# Antibody Fv variants against a tellurite resistance-like protein

The target was a tellurite resistance-like domain-containing protein from Alphaproteobacteria.

Target sequence: MTTDLPDGIKPYKRTATFSEDTVPAGLLAEHSTKDGVWGLIRIEEGKLRYVVTDPRRASTEVLLTPECEPGVVEPTILHRVEPVGAVRFHVQFLRVADATPFADKDEGGAHDQR

Starting Fv, with heavy chain (HC) and light chain (LC) each numbered sequentially: VH: QVQLQESGPGLVKPSETLSLTCTVSGFSDSNQASHWVRQAPGKGLEWLGVILPRGLKVYNTPFTSRLTISVDTSKNQFSLKLSSVTAADTAVYYCARGRFNSIEHWGQGTLVTVSS VL: EIVLTQSPDFQSVTPKEKVTITCRASQSIETDLHWYQQKPDQSPKLLIKHASTRLSGIPSRFSGSGSGTDFTLTINSLEAEDAATYYCQQSYNYPFTFGQGTKLEIK

The two are predicted to dock like this:
């Protein structure tokens, strides 16, 4: 079963576009987003392997391309990405708007792209 | 090869709901975004909103309370409903599609006039 | 939201001249800037995507350049059929936005 986005999800931030040469090392290593923070991995050109490594999920490996649906990053779930040759991609971060804002949980200018 | 065609009433009374359907032929892949864009007579282009793969919907800020975009994948259609219309909503309405970052394919546009 | 400001709003030009249209973004949009041509009573037509990539079938006299906040559409040796309104559009962040348009007329 693919992970569906929750109702009321809204985009709030996106990363710069990365290439195989500019992708932050943290994305190549096992990492996760903060609680409540979803991501869409959008492939602009080339191919990117998306690997879920979290023990709470079946180990999965998906080859993302510009022609497929974006990869869904579930909050707190450990994962990494692997460029497959030349690639251009970015991450769109999403959250459910609610009545209890956490203003001090912003990225401090840097972001949730880790 | 991708073709889009808007359909719906060309005349809508104030306070009612504007409803349009876009029929898509020549589908290319599953990573297409479906947009609605309008243009008031003599004015520029105004992006209304989009429905993205995975069902993500984003509406332009002035329209968040009045606009609904929906999709019927079985008919290759997507639709726009804009409630509580006024004369300011008179415009040519375009449906359009492309990958998330550019809008490659446009319908011919349909004029919707809001008048009593 | 990201505001795109085009310049000029209007330009009357002679055939075979070089025409330059600019688009300035209120914040960096990297290269996520696209150019459209709209002739009277027609739908917009995408000319250039990602600042500089010309779509198939678009004449080579059209070119785009820029990154960050400053972008340029150039028509090298204008033809009469190029009389139209030109729009820039950003896809860096939602909501997507268009510039106000630049209308070109032939003298």

All structures were computed rather than measured, as was the effect of each replacement, judged by a score for the predicted interface.

## The heavy-chain loops H2 and H3

The first mutant, HC L56W, replaced a CDR-H2 leucine that lay against target Ile9. It was predicted to be severely damaging, and the Fv could no longer be placed reliably. An indole was probably too bulky for this spot on the target's strand.

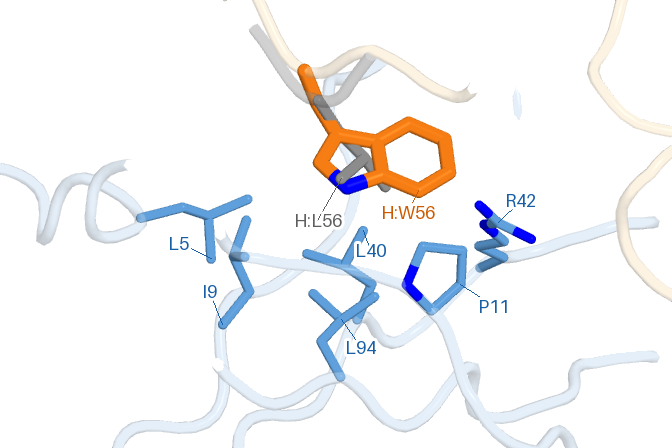
HC L56W, with the old side chain in gray, the new one in orange and target residues, including Ile9, Pro11 and Leu94, in blue. Throughout, dashed lines are the polar contacts of just the one model drawn; the text counts only contacts that most of the models share.

HC F100Y added a hydroxyl to the CDR-H3 ring that touched target Arg42, Glu44 and His90. This mutant was superior by the score and became the parent sequence. The tyrosine stayed against Arg42 and His90 but no longer touched Glu44. A more polar ring may have suited these polar neighbours, although no new hydrogen bond appeared to explain the gain.

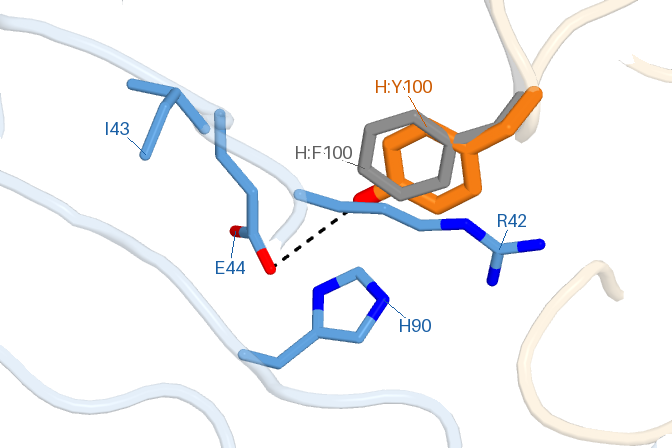
HC F100Y beside target Arg42, Ile43, Glu44 and His90.

HC R54Y changed a CDR-H2 arginine that contacted target Leu5, Glu69, Pro70 and Val72, with a salt bridge to Glu69 and a hydrogen bond to the Pro70 backbone. The result was far inferior by the score, with no dependable model of the complex. This parent sequence apparently relied on the arginine's charge or reach.

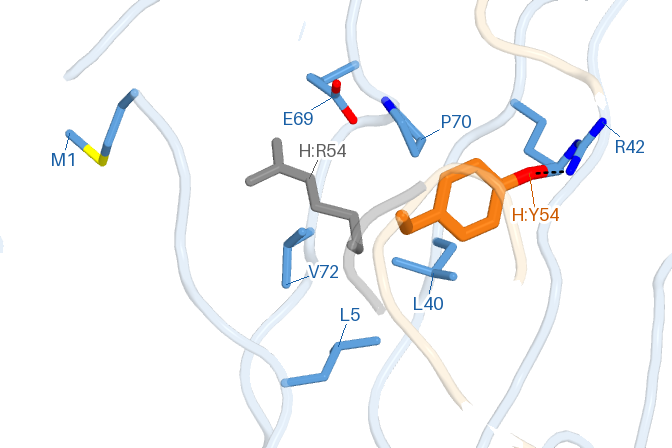
HC R54Y among target Leu5, Glu69, Pro70 and Val72.

HC K57R exchanged one basic residue for another at a CDR-H2 position with no consistent target contact. It was predicted to be very damaging. The arginine found no regular partner either, while HC Arg54 lost its packing against target Pro70 and HC Arg99 its hydrogen bond to the target Pro66 backbone. An indirect shift of the loops was possible, but local contacts gave no explanation.

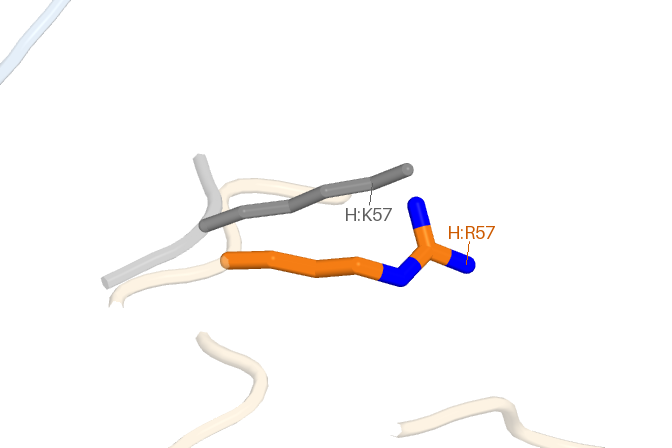
HC K57R, with no target residue near enough to be drawn.

In CDR-H3, HC R99I removed an arginine that paired with target Glu67, rested on Pro66 and hydrogen-bonded to that proline's backbone. By the score, the mutant was greatly inferior. Its binding mode was uncertain, plausibly because isoleucine offered this acidic loop neither a charge nor a side-chain hydrogen bond donor.

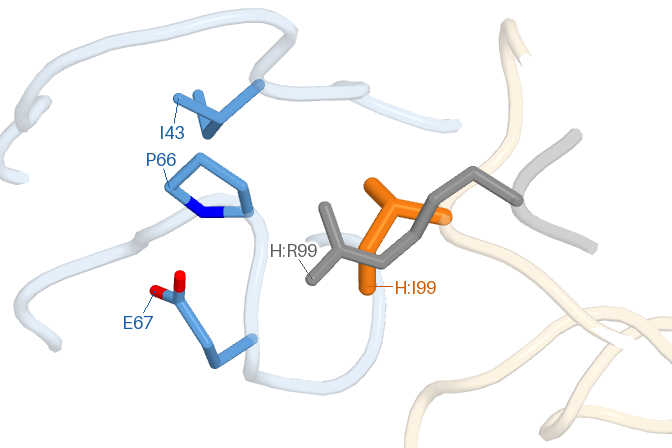
HC R99I near target Ile43, Pro66 and Glu67.

## Around target Arg14 and Arg42

LC D32H altered the CDR-L1 aspartate that formed a salt bridge with target Arg14. The prediction was of severe damage, and no convincing complex emerged. Giving up a negative charge near Arg14 for a largely neutral ring was a likely cause.

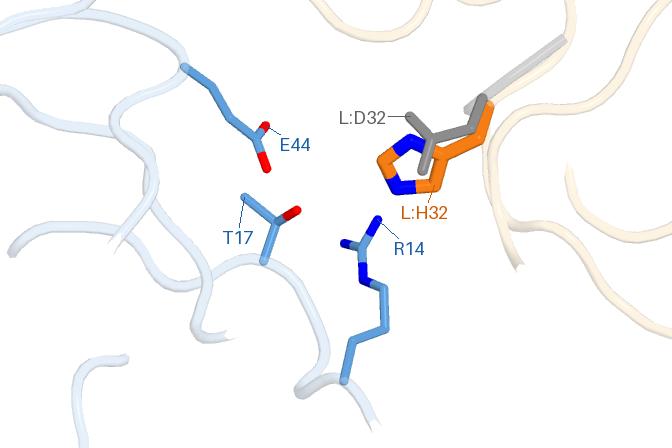
LC D32H with target Arg14, Thr17 and Glu44.

HC L52R replaced a CDR-H2 leucine that only grazed target Arg42. It proved far inferior by the score, leaving the Fv without a well-defined position. The new arginine would have brought its positive charge close to Arg42, and the two presumably repelled each other.

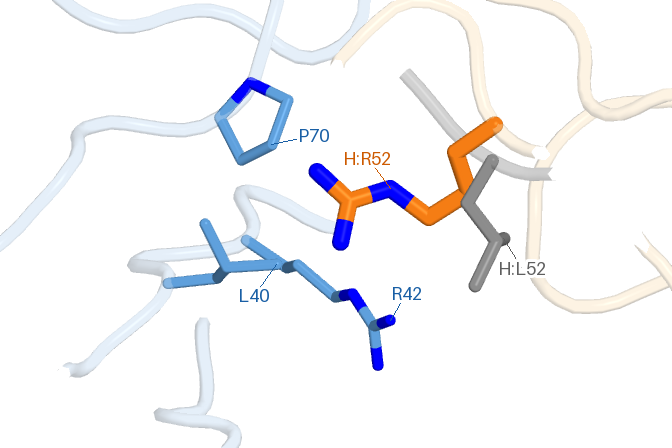
HC L52R alongside target Leu40, Arg42 and Pro70.

In CDR-L3, LC Y94W enlarged a tyrosine that leaned on target Pro11 and hydrogen-bonded to Arg42. This was predicted to be strongly damaging. No trustworthy arrangement of the chains remained to inspect, but the larger ring may have fitted poorly, and it could not have reproduced the hydroxyl's bond.

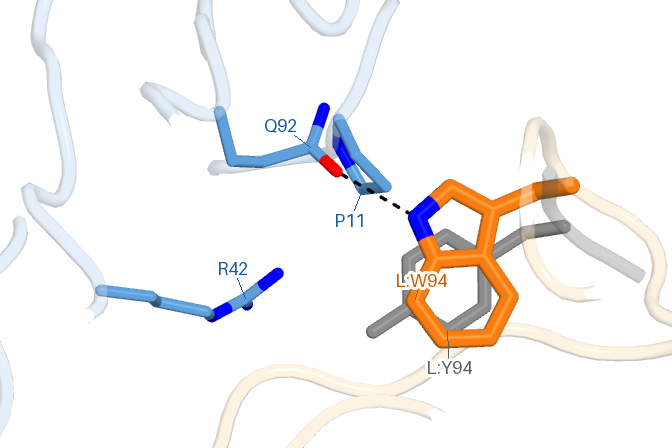
LC Y94W near target Pro11, Arg42 and Gln92.

LC Y94F took only the hydroxyl from the same tyrosine, leaving the ring that met target Pro11. The mutant was inferior by the score, though less so than the tryptophan version. Phenylalanine kept the Pro11 contact and lost the bond to target Arg42, suggesting that a polar partner for that arginine was useful. Elsewhere, HC Tyr100 gained a hydrogen bond to the target Ile43 backbone, and HC Arg99 lost its own to target Pro66.

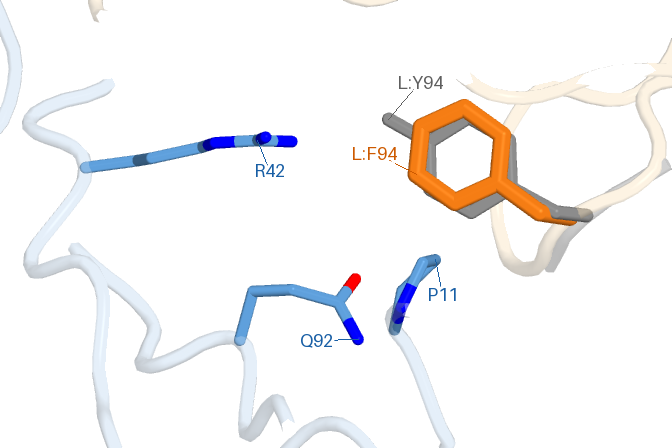
LC Y94F with target Pro11, Arg42 and Gln92.

LC E30G stripped the side chain from a CDR-L1 glutamate that sat against target Ala16. It was predicted to be highly damaging, and the docking became unreliable. Lost packing, a lost charge near target Arg14 and a more flexible loop could each have contributed.

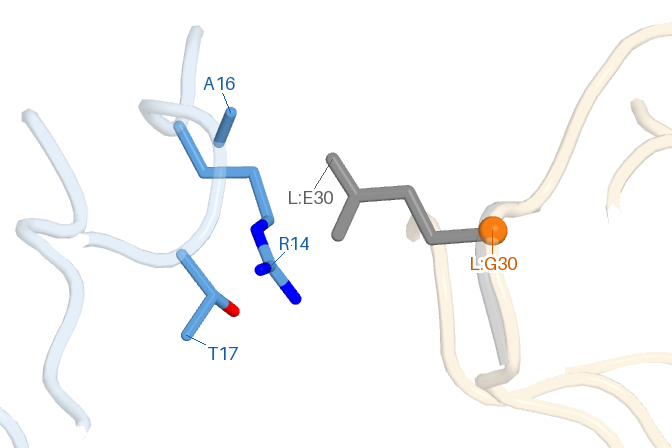
LC E30G beside target Arg14, Ala16 and Thr17.

LC D32E lengthened the aspartate paired with target Arg14 by one methylene. The replacement was predicted to be advantageous and joined HC F100Y in the parent sequence. The contacts did not explain why: the glutamate lacked the salt bridge and lay near the like charge of target Glu44, while HC Leu56 lost a contact with target Leu94. Taken with the histidine mutant, this suggested that an acidic residue here mattered more than that particular bridge.

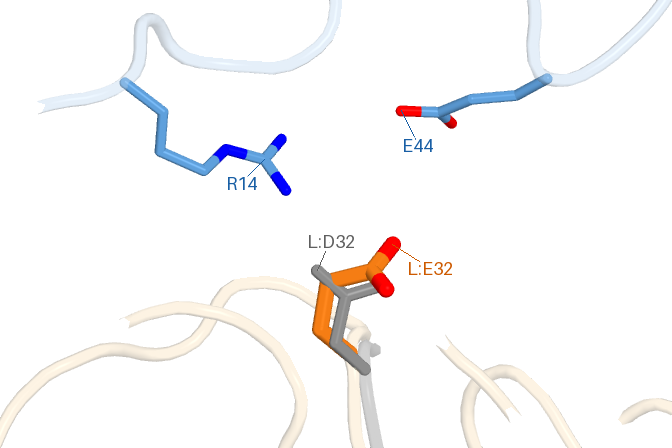
LC D32E with target Arg14 and Glu44.

## The target's Pro66–Pro70 loop and neighbouring strands

HC R54Y was next made with LC Glu32 present, where the arginine still bridged to target Glu69 and touched Leu5, Pro70 and Val72. The mutant was far inferior by the score and gave no credible binding mode. The light-chain change had evidently not eased the dependence on this arginine.

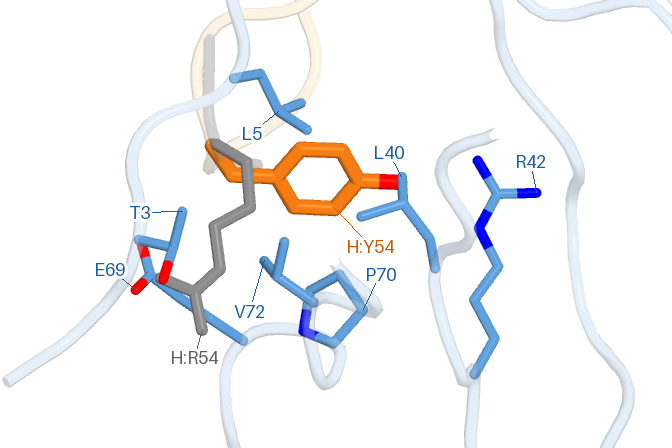
HC R54Y overlaid on the parent structure, near target Leu5, Glu69, Pro70 and Val72.

HC R99G removed the whole side chain that lay on target Pro66 and paired with Glu67. Heavy damage was predicted, with the Fv's placement left in doubt. Since isoleucine and glycine fared alike, the long, positively charged side chain was probably what counted.

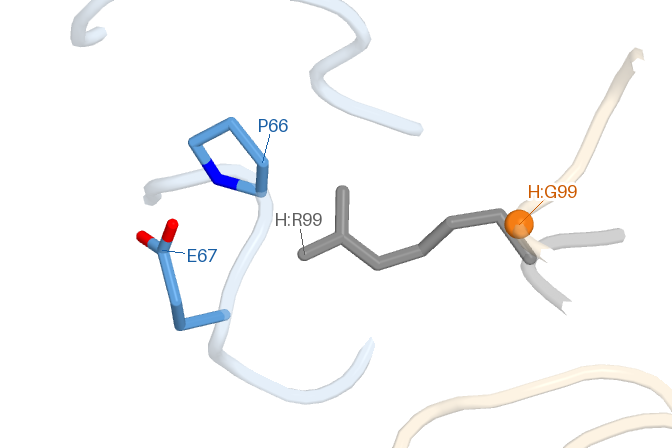
HC R99G next to target Pro66 and Glu67.

HC R54N put a short amide in place of the arginine spanning target Leu5, Glu69, Pro70 and Val72. The score rated it greatly inferior, and the complex was poorly defined. Asparagine could donate hydrogen bonds, but it lacked the charge and probably the length to cover this patch.

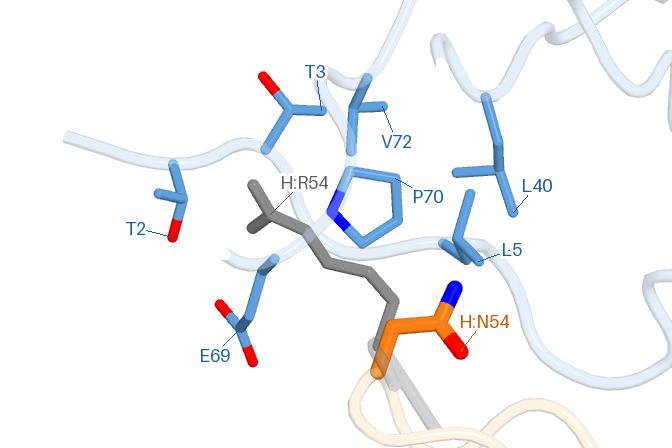
HC R54N among target Leu5, Leu40, Glu69, Pro70 and Val72.

HC L52E introduced an acid where leucine made only glancing contact with target Arg42. This mutant was superior by the score and was carried forward as the parent sequence. The glutamate formed a salt bridge with Arg42, while LC Tyr94 lost its hydrogen bond to that residue. CDR-H2 also packed more widely, with HC Pro53 against target Glu69, HC Arg54 against target Thr3 and HC Leu56 against target Leu94. Charge complementarity would account for both this gain and the loss with arginine at the same position.

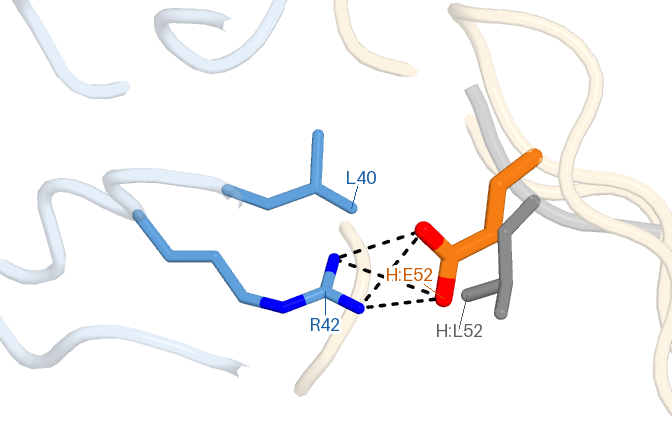
HC L52E beside target Leu40 and Arg42.

With HC Glu52 in place, HC R54Y replaced an arginine that now reached target Thr3 and Leu40 as well as its earlier partners. The replacement was predicted to be tolerated, with about the same score, and the parent sequence kept arginine. Tyrosine gave up the salt bridge but covered target Thr2, Leu5, Leu40, Glu69, Pro70 and Val72, and the hydrogen bonds to the Leu5 and Pro70 backbones survived. The new pairing with target Arg42 may have anchored CDR-H2 well enough to make the Glu69 bridge dispensable.

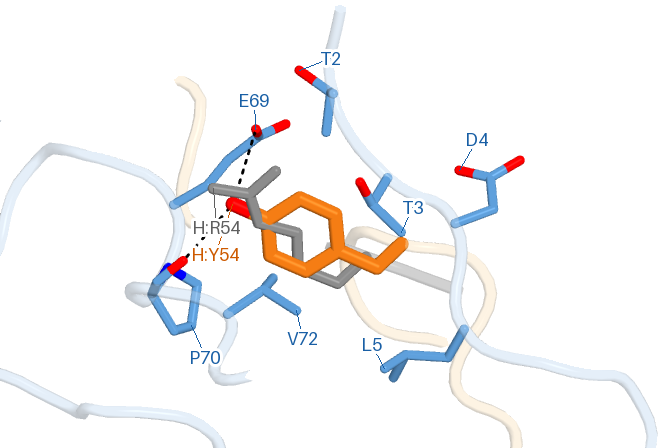
HC R54Y with target Thr2, Thr3, Leu5, Glu69, Pro70 and Val72.

In CDR-H1, HC S30R replaced a serine that hydrogen-bonded to the target Glu67 backbone through both its main chain and its side chain. The score was essentially unchanged, so serine stayed. Arginine preserved the main-chain bond and formed a salt bridge with target Glu69, but the hydroxyl's bond disappeared, as did the packing of HC Arg54 on target Thr3. These gains and losses may have cancelled.

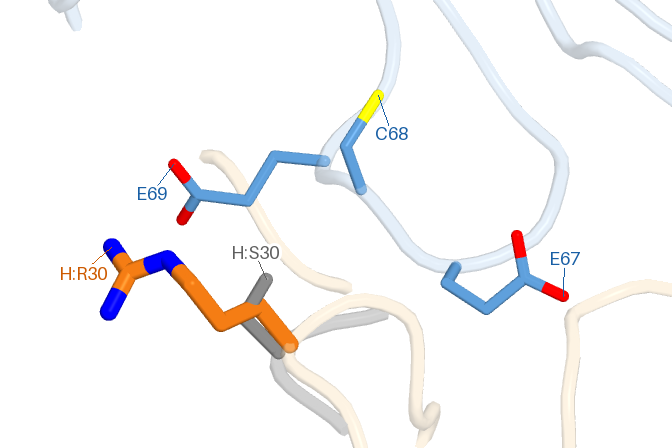
HC S30R near target Glu67, Cys68 and Glu69.

## The whole interface

The highest-ranked design combined HC L52E, HC F100Y and LC D32E, and was far superior to the starting Fv by the score.

Its sequence was: VH: QVQLQESGPGLVKPSETLSLTCTVSGFSDSNQASHWVRQAPGKGLEWLGVIEPRGLKVYNTPFTSRLTISVDTSKNQFSLKLSSVTAADTAVYYCARGRYNSIEHWGQGTLVTVSS VL: EIVLTQSPDFQSVTPKEKVTITCRASQSIETELHWYQQKPDQSPKLLIKHASTRLSGIPSRFSGSGSGTDFTLTINSLEAEDAATYYCQQSYNYPFTFGQGTKLEIK

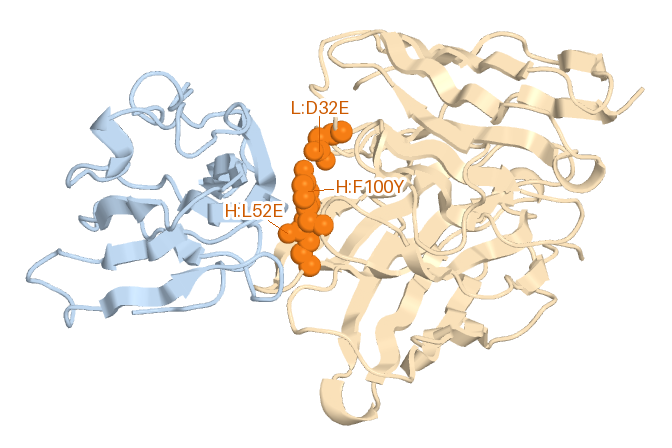
The final complex, with the target in pale blue, the Fv in pale orange and the side chains that differ from the start as orange spheres.

The predictions favored a binder that offered acidic residues to the target's basic strands and a basic one to its acidic loop. That meant glutamate at HC 52 for target Arg42, glutamate at LC 30, which paired with target Arg14 in the final model, and arginine at HC 99 for target Glu67. Glutamate was also preferred at LC 32, for no clear structural reason. At HC 54, arginine was the dependable choice against target Glu69 and Pro70, and tyrosine matched it only alongside HC Glu52.

Around these charges, the predictions favored tyrosine at HC 100 against target Arg42 and His90, and leucine at HC 56 against target Ile9 and Leu94, while HC Ser30 and Asn31 held the backbone of the acidic loop. Tyrosine was the best residue tried at LC 94, although that comparison preceded HC L52E and the loss of its hydrogen bond.

The changes predicted to be worth avoiding were a positive charge at HC 52, tryptophan at HC 56 or LC 94, a short neutral residue at HC 54, and loss of the charge at HC 99, LC 30 or LC 32. Even a conservative replacement without direct target contact, HC K57R, carried a large predicted cost.